# Mutating a helical minibinder against a Pedobacter DUF6252 protein

The starting design is a 67-residue minibinder that rests its first and third helices against a DUF6252 family protein from an unclassified Pedobacter.

Target sequence: MRTHNTQSASVKFLFLIFFGLVSCKKEEQLEVQNPSISFLVNGTAKSAVGADNVYAKMGEVNTLTITAQLKATNEIVTLVIPGIRGKGQFPIPGSAEATYINGMIPSANNHSASSGTIKITTYQKNGLKGTFEFNSASSGGSIKNITQGAFEAEIQ

Starting binder sequence: SLANDVSIKVRLLLGMPPKNAREKLERYREAGRILAAMSDEDLTPEQKEALEYIKRTRREMAEKEAQ

A model of the two together, with the target as the first chain:
């Protein structure tokens, strides 16, 4: 059995470290233990908690997408940062995009941001924290101003 | 709930900016498939409106492609 197969040994070592030394790794994951988002829509408070409701995905060309789902009201916030390399401030438009969705008909309910910023304050291997604010409108003329945005999200 | 999960998924499919026309068509096809698989009595009024919107938009995309 004992082969000098580096890949087999590395996999077993990683499993043992992950399961046997969880206490040593908890410090690095504490900042993302409570995935959440909070923000105001035209002054009205909104929030969601949980990894299935607030999460991030890394796509092609390091495009980071943060998605928040407010399942009680079926509202969605998306924050998109193409080409992200770390912490920073990402103006809208130019360096970032944001959308607020409060219904299924895009012309009435998709509110694309025309101005604002996303700030990434913590950027780690498995997750991130940030703040955001933006002014958005649907093509049908609905206006939604997003303020006091804050989030923590795992990168899936 | 299942009804909320469908509504969220359809809103994401239709609402996220597509990279190109192919992705937009694929998203609209998927959203339409999800809603069309539901029985008529299970569709909310908003979901029925969304299904009609999807059908209309797909026709417009097909007409533009044929030109």
């Amino acid at each position: 059995m004992r082969t000098h197969n580096t890949q087999s040994a590395s996999v077993k070592f990683l499993f043992l470290i992950f399961f046997g030394l969880v206490s040593c790794k908890k410090e690095e994951q504490l900042e993302v233990q409570n995935p959440s988002i909070s923000f105001l829509v035209n002054g009205t408070a909104k929030s969601a908690v949980g990894a299935d409701n607030v999460y991030a995905k890394m796509g092609e060309v390091n495009t980071l997408t943060i998605t928040a789902q407010l399942k009680a009201t079926n509202e969605i916030v998306t924050l998109v940062i193409p080409g992200i390399r770390g912490k920073g401030q990402f103006p809208i438009p130019g360096s970032a995009e944001a959308t607020y969705i409060n219904g299924m008909i895009p012309s009435a309910n998709n509110h694309s941001a025309s101005s604002g910023t996303i700030k990434i304050t913590t950027y780690q291997k498995n997750g991130l924290k940030g703040t955001f604010e933006f002014n958005s409108a649907s093509s049908g003329g609905s206006i939604k101003n997003i303020t006091q945005g804050a989030f923590e999200a795992e990168i899936q | 709930s299942l009804a909320n999960d469908v509504s969220i998924k359809v809103r994401l499919l239709l609402g996220m900016p597509p990279k190109n026309a192919r992705e937009k068509l694929e998203r609209y096809r998927e959203a339409g498939r999800i809603l069309a698989a539901m029985s008529d009595e299970d569709l909310t009024p908003e979901q029925k409106e969304a299904l009609e919107y999807i059908k209309r938009t797909r026709r417009e995309m097909a007409e533009k492609e044929a030109q």

Helix 1 lies across the target's strands, where the binder's Ile8 and Leu12 meet target Ile76. Binder Asn4, Arg11 and Gly15 add hydrogen bonds, and Asp5 forms a salt bridge with target Lys71. Helix 3 covers a hydrophobic stretch of the target made of Met104, Ile105 and Pro106.

Every structure and effect here comes from a computer model's assessment of the interface, not from measurement. Each variant is made from the best design so far and compared with it.

## V10F/R11A/Y28E/E46D

Here is the call for V10F/R11A/Y28E/E46D: predicted binding is sharply down. The binder's original Val10, Arg11 and Glu46 all touch target Met104, while Tyr28 only grazes target Pro106. Disturbing several neighbors of that methionine may be too much, but the variant cannot be placed reliably enough to tell.

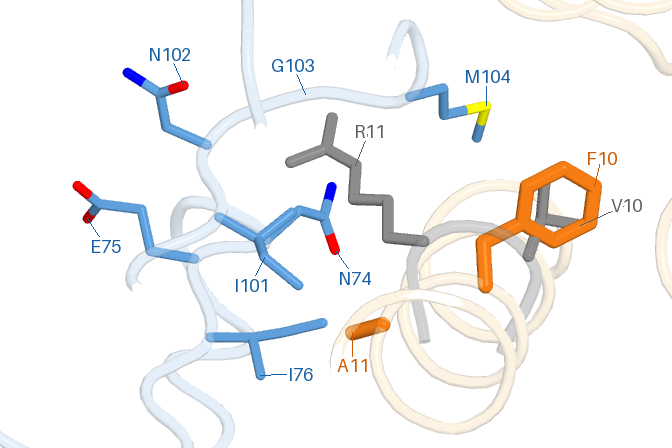
R11A and V10F are overlaid on the earlier design's pose, with old side chains gray, new ones orange and target residues, including Asn74 and Met104, blue. The close-ups each come from a single predicted structure, whose polar contacts are dashed; the discussion ignores those that don't recur across predictions.

## E46L

Next to the best design so far, the E46L variant is predicted to bind worse. In helix 3, Glu46 lies against target Met104 and hydrogen-bonds to its backbone. Leucine's side chain cannot make that bond and hardly reaches the methionine. Helix 1 also loses its links to target Lys71, so the decline has no single clear cause.

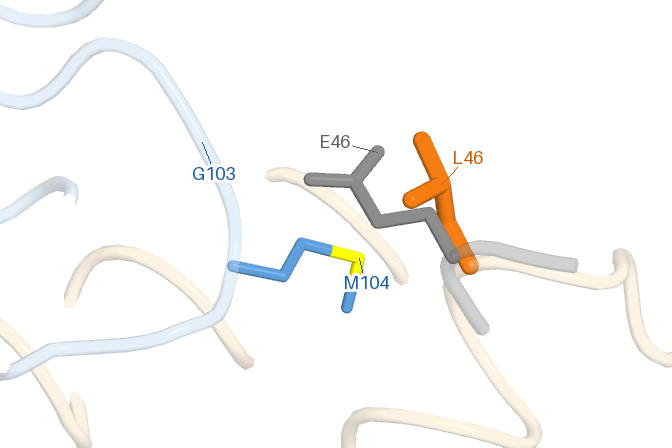
E46L is shown beside target Gly103 and Met104.

## E49I

The E49I variant's predicted affinity is roughly maintained. Glutamate and isoleucine both rest against target Ile105 from helix 3, suggesting that this contact does not depend on charge. The mutation is not kept.

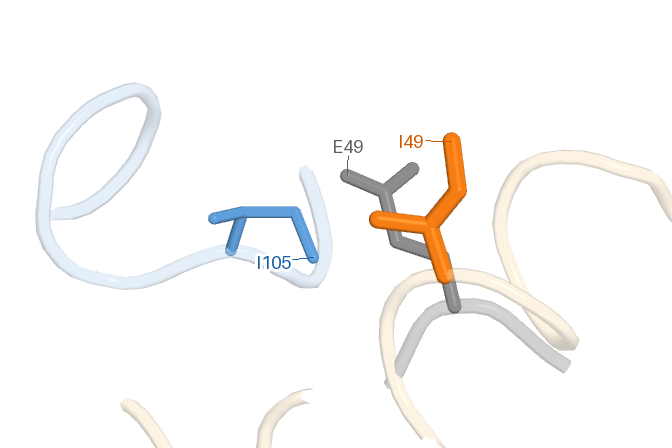
E49I is shown beside target Ile105.

## L12Y/M16Q/E49Y/A50M

Here's the takeaway for L12Y/M16Q/E49Y/A50M: modelled binding deteriorates badly. The original residues touch target Ile76, Thr78, Ile105 and Met104, respectively. Added bulk at binder positions 12, 49 and 50 could crowd the interface, though without a trustworthy bound structure that remains a guess.

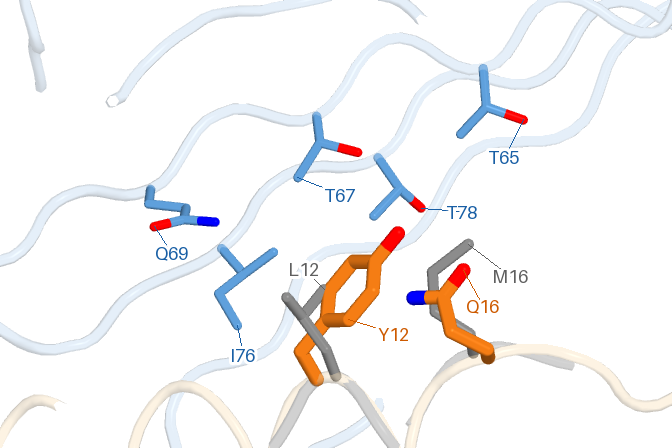
L12Y and M16Q are overlaid on the earlier design's pose near target Gln69, Ile76 and Thr78.

## D5W/M16Y/E49I/Y53A

For D5W/M16Y/E49I/Y53A, computed binding is far down. The mutations remove the charge that pairs with target Lys71, replace the methionine beside target Thr78 and strip away the ring covering target Ile105 and Pro106. No convincing complex emerges. Since E49I is tolerated alone, suspicion falls on the other changes.

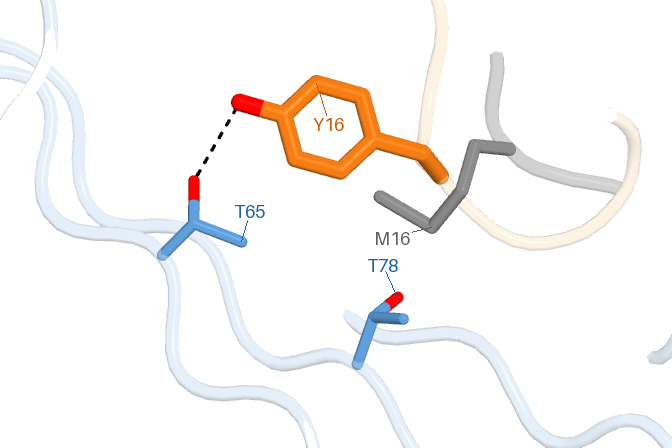
M16Y is shown with target Thr65 and Thr78.

## I8M

Compared with the best design so far, the I8M variant is expected to bind better. Methionine in helix 1 meets the same target residues as isoleucine: Gln69, Asn74 and Ile76. Its flexible, unbranched chain may fit them more comfortably. Binder Ser7 also gains contact with target Met104, although Asn4 and Asp5 lose their bonds to target Lys71. I8M is carried forward.

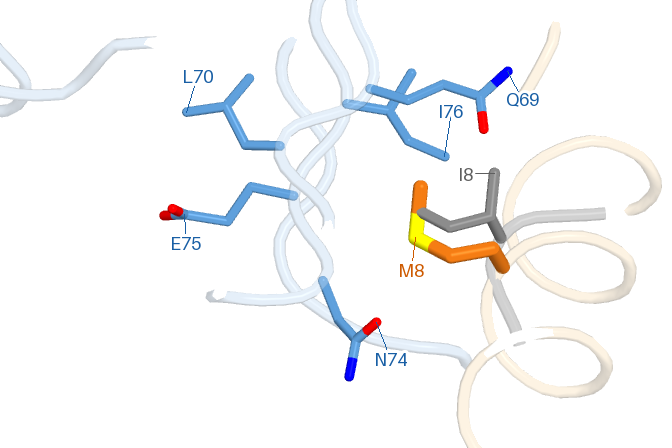
I8M is shown among target Gln69, Asn74 and Ile76.

## G15S

The G15S variant's predicted affinity decreases. At the end of helix 1, serine keeps glycine's backbone hydrogen bond to target Asn110 and adds packing against target Ile101 and Asn110. These contacts do not explain the drop, and glycine stays.

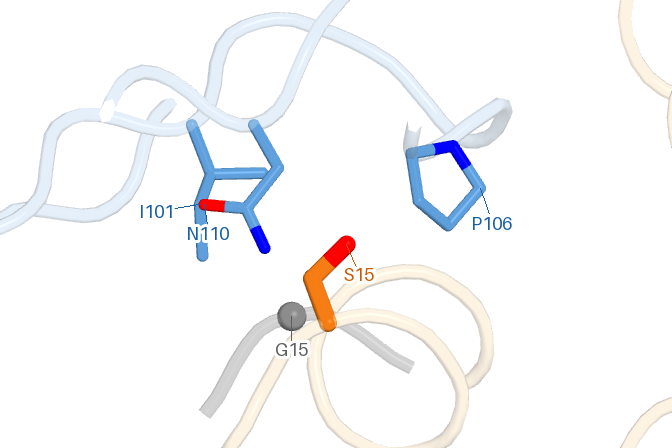
G15S is shown with target Ile101, Pro106 and Asn110.

## S7A/R11F/G15M/M16L

With S7A/R11F/G15M/M16L, predicted binding deteriorates severely. Phenylalanine cannot reproduce the hydrogen bond from binder Arg11 to the backbone of target Asn74, and methionine adds bulk where glycine approaches target Asn110. Either might hurt, as might the changes facing target Met104 and Thr78, but the variant's placement is too uncertain to say.

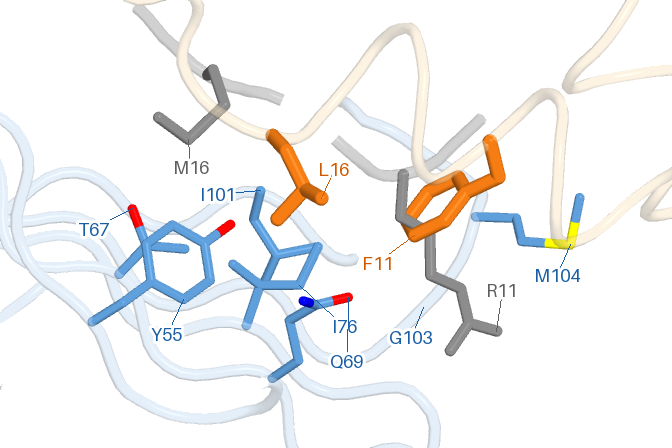
R11F and M16L are shown with target residues including Ile76, Ile101 and Met104.

## N4A/M8W/L14A/P17A

The call for N4A/M8W/L14A/P17A is that predicted binding is steeply down. Binder Asn4 and Pro17 only skim the target, whereas Met8 lies against its strands and Leu14 against its Pro106. An oversized tryptophan or the loss of leucine's packing is a plausible cause, with no dependable complex to confirm either.

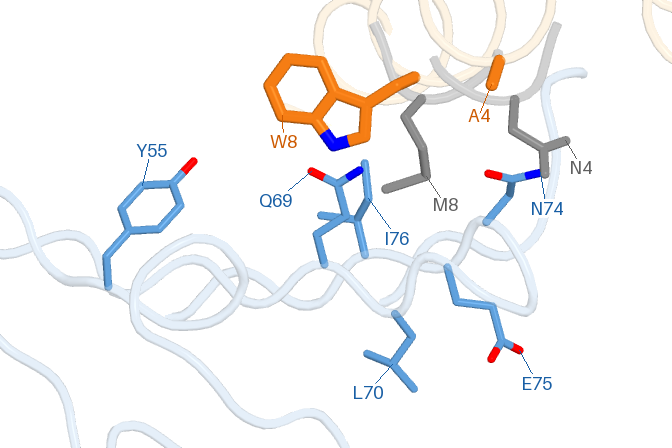
M8W and N4A are shown with target residues including Gln69, Asn74 and Ile76.

## A50L

Next to the best design so far, the A50L variant is modelled to bind about equally well. Leucine extends this helix 3 contact from target Met104 to Ile105 and Pro106. Binder Arg11 gains hydrogen bonds, but Met8 loses target Asn74 and Val10 loses target Met104. The gains and losses may cancel, and alanine stays.

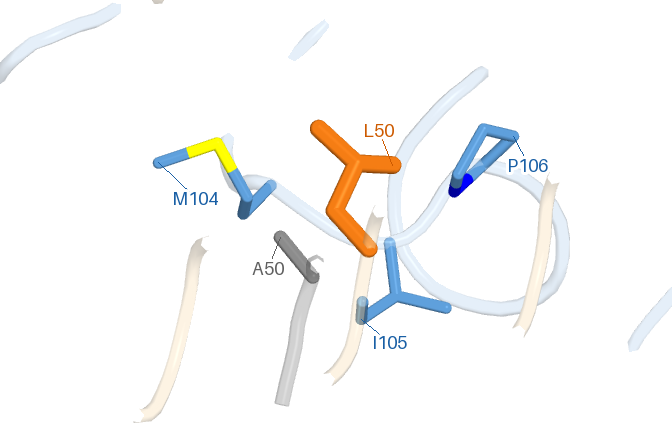
A50L is shown beside target Met104, Ile105 and Pro106.

## R11M

The R11M variant's computed affinity increases. Methionine gives up arginine's hydrogen bond to the backbone of target Asn74. It still touches target Asn74, Gly103 and Met104, and now also meets Glu75, Ile76, Ile101 and Asn102. An uncharged side chain may settle more easily into this partly hydrophobic patch. R11M joins I8M in the best design so far.

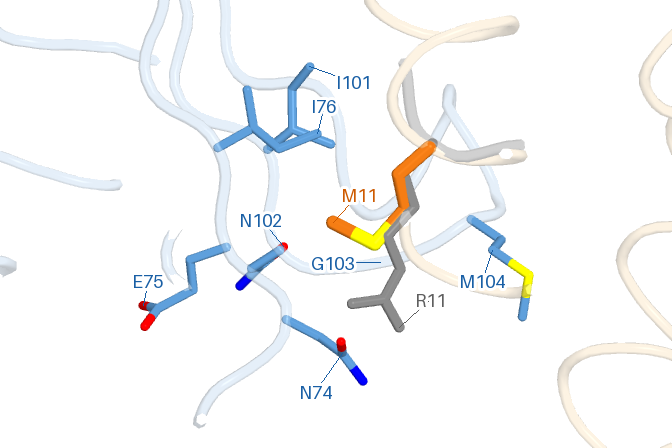
R11M is shown among target Asn74, Ile76, Ile101 and Met104.

## G15S on the I8M/R11M background

Here's the takeaway for G15S this time: predicted binding holds about steady. Serine again keeps the backbone bond and nestles against target Ile101 and Asn110, while binder Leu14 slips off target Pro106. The mutation is not kept, but its milder outcome suggests that its effect depends on neighboring residues.

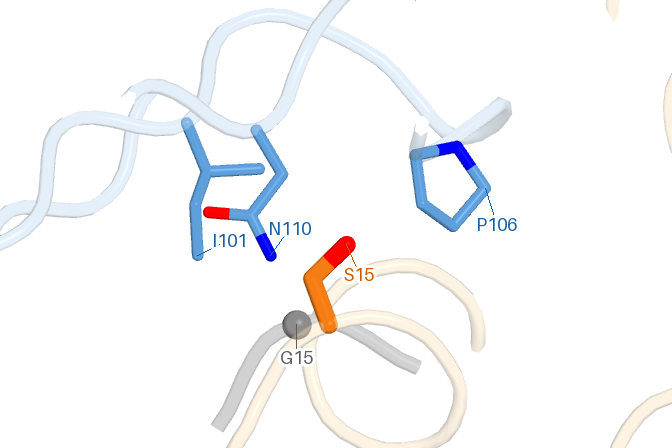
G15S is shown near target Ile101, Pro106 and Asn110.

## N4E/M11S/G15S/E46D

Here is the call for N4E/M11S/G15S/E46D: predicted binding is up. Binder Ser11 trades methionine's broad packing for hydrogen bonds to target Asn74 and the backbone of Gly103, while still touching Met104. Glu4 picks up target Ala72, Ser15 adds target Ile101, and the shorter Asp46 loses the hydrogen bond and most of the contact with target Met104.

A small hydroxyl side chain may suit the polar groups around binder position 11, but no mutation can take the credit alone. All four are carried forward.

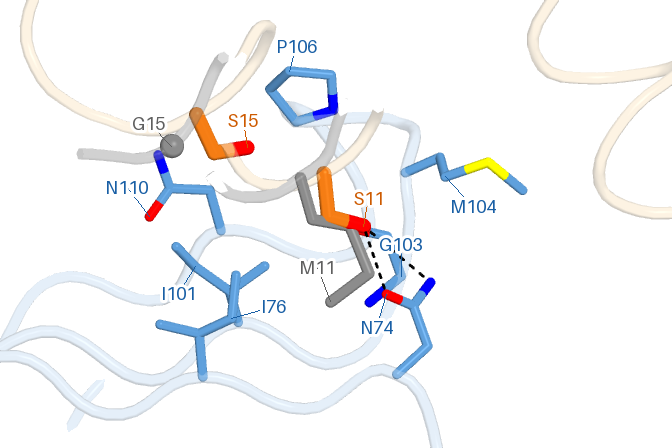
M11S and G15S are shown with target residues including Asn74, Ile101, Gly103 and Asn110.

## S11Q

Against the best design so far, the S11Q variant is predicted to bind worse. Glutamine packs more widely, but replaces serine's hydrogen bonds with one to the backbone of target Asn74, as arginine had. Binder Glu4 also loses target Ala72. The longer polar side chain may be a poorer geometric match, and serine stays.

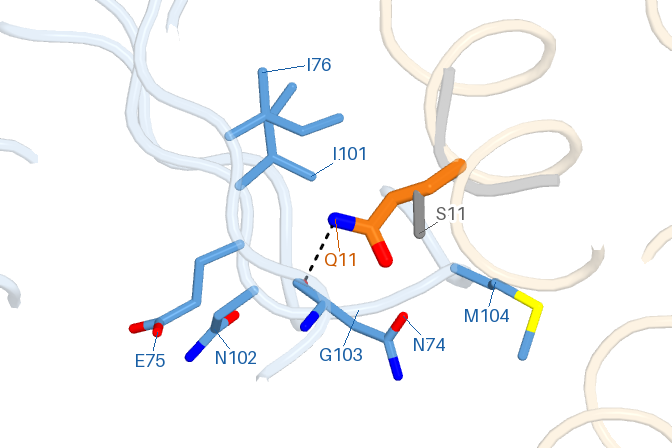
S11Q is shown among target Asn74, Ile101, Gly103 and Met104.

## S7N

The S7N variant's expected affinity is essentially maintained. Asparagine in helix 1 keeps serine's contact with target Met104 and also reaches target Asn74. Binder Ser11 and Gln47 both lose their packing against that methionine, perhaps offsetting the gain. The mutation is left behind.

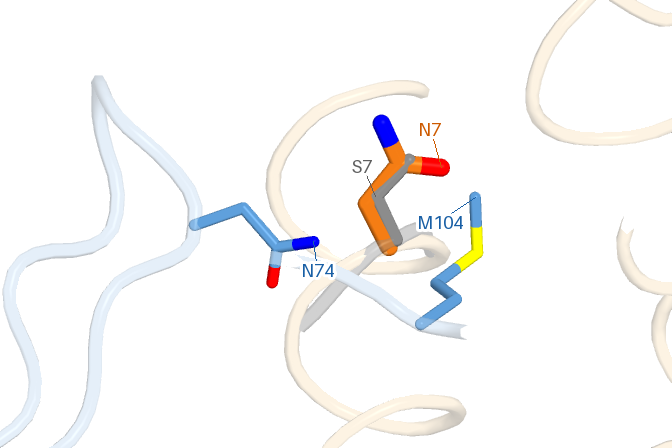
S7N is shown with target Asn74 and Met104.

## M8S

For M8S, modelled binding holds roughly steady. Methionine's packing against target Gln69, Lys71, Asn74 and Ile76 gives way to a hydrogen bond with Gln69. Binder Asp5 regains its salt bridge to target Lys71, and binder Glu4 and Leu12 add packing nearby. These contacts seem to compensate for the smaller side chain, but Met8 stays.

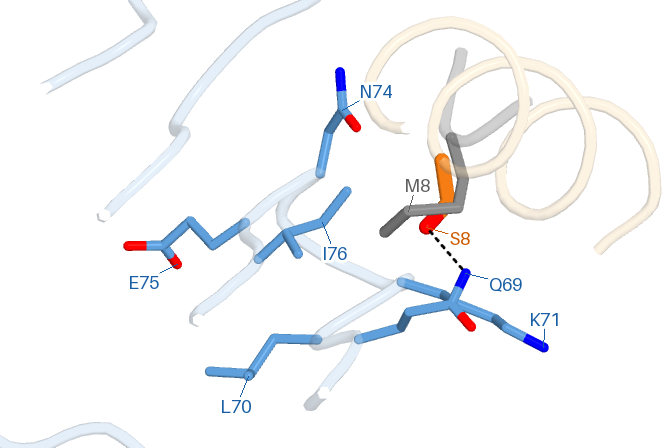
M8S is shown near target Gln69, Lys71, Asn74 and Ile76.

## E4F/D5E/S7N/M8L

The call for E4F/D5E/S7N/M8L is that predicted binding is down. Binder Phe4 adds target Lys71 to its Ala72 contact, and Asn7 reaches target Asn74. Leu8 swaps packing against that asparagine for a backbone hydrogen bond. Meanwhile, Glu5 finds no lasting partner and Ser11 loses target Met104. The contacts do not single out a cause, and the variant is dropped.

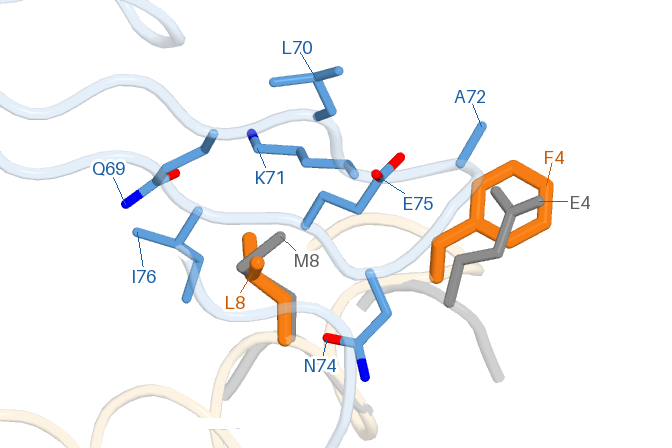
M8L and E4F are shown with target residues including Gln69, Lys71, Ala72 and Asn74.

## The resulting design: N4E/I8M/R11S/G15S/E46D

The best design overall comes from I8M, then R11M, then N4E/M11S/G15S/E46D. It is predicted to bind far better than the start, with a confidently modelled interface.

Final binder sequence: SLAEDVSMKVSLLLSMPPKNAREKLERYREAGRILAAMSDEDLTPDQKEALEYIKRTRREMAEKEAQ

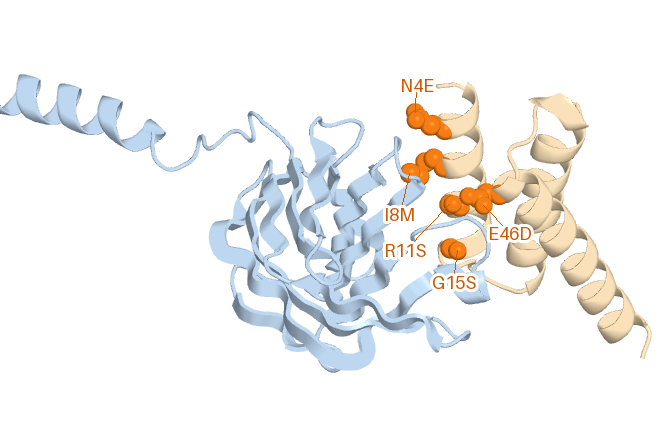
The whole final complex is shown with the target pale blue, the binder pale orange and side chains that differ from the start as orange spheres.

## What this target wants

The predictions favor a binder that covers two hydrophobic areas. Binder Met8 and Leu12 sit over target Ile76, with Met16 on nearby target Thr78. The target's Met104 to Pro106 stretch is surrounded by Ser7, Val10, Ser11 and Leu14 from helix 1, and by Gln47, Glu49, Ala50 and Tyr53 from helix 3.

At binder position 8, flexible methionine is favored over isoleucine, and a hydrogen-bonding serine does about as well as methionine. Position 11 favors an uncharged residue that fits: methionine for broad packing or, alongside Glu4, Ser15 and Asp46, serine for hydrogen bonds to target Asn74 and Gly103. Serine at 15 brings no benefit alone. Positions 7, 49 and 50 accept asparagine, isoleucine and leucine, respectively, without a clear gain.

The predictions argue against glutamine at 11 and against swapping Glu46 for leucine. They also disfavor every tested combination that brings a new aromatic ring to the interface, although no variant isolates a ring as the cause. On this surface, they appear to reward a side chain's fit more than its size or reach.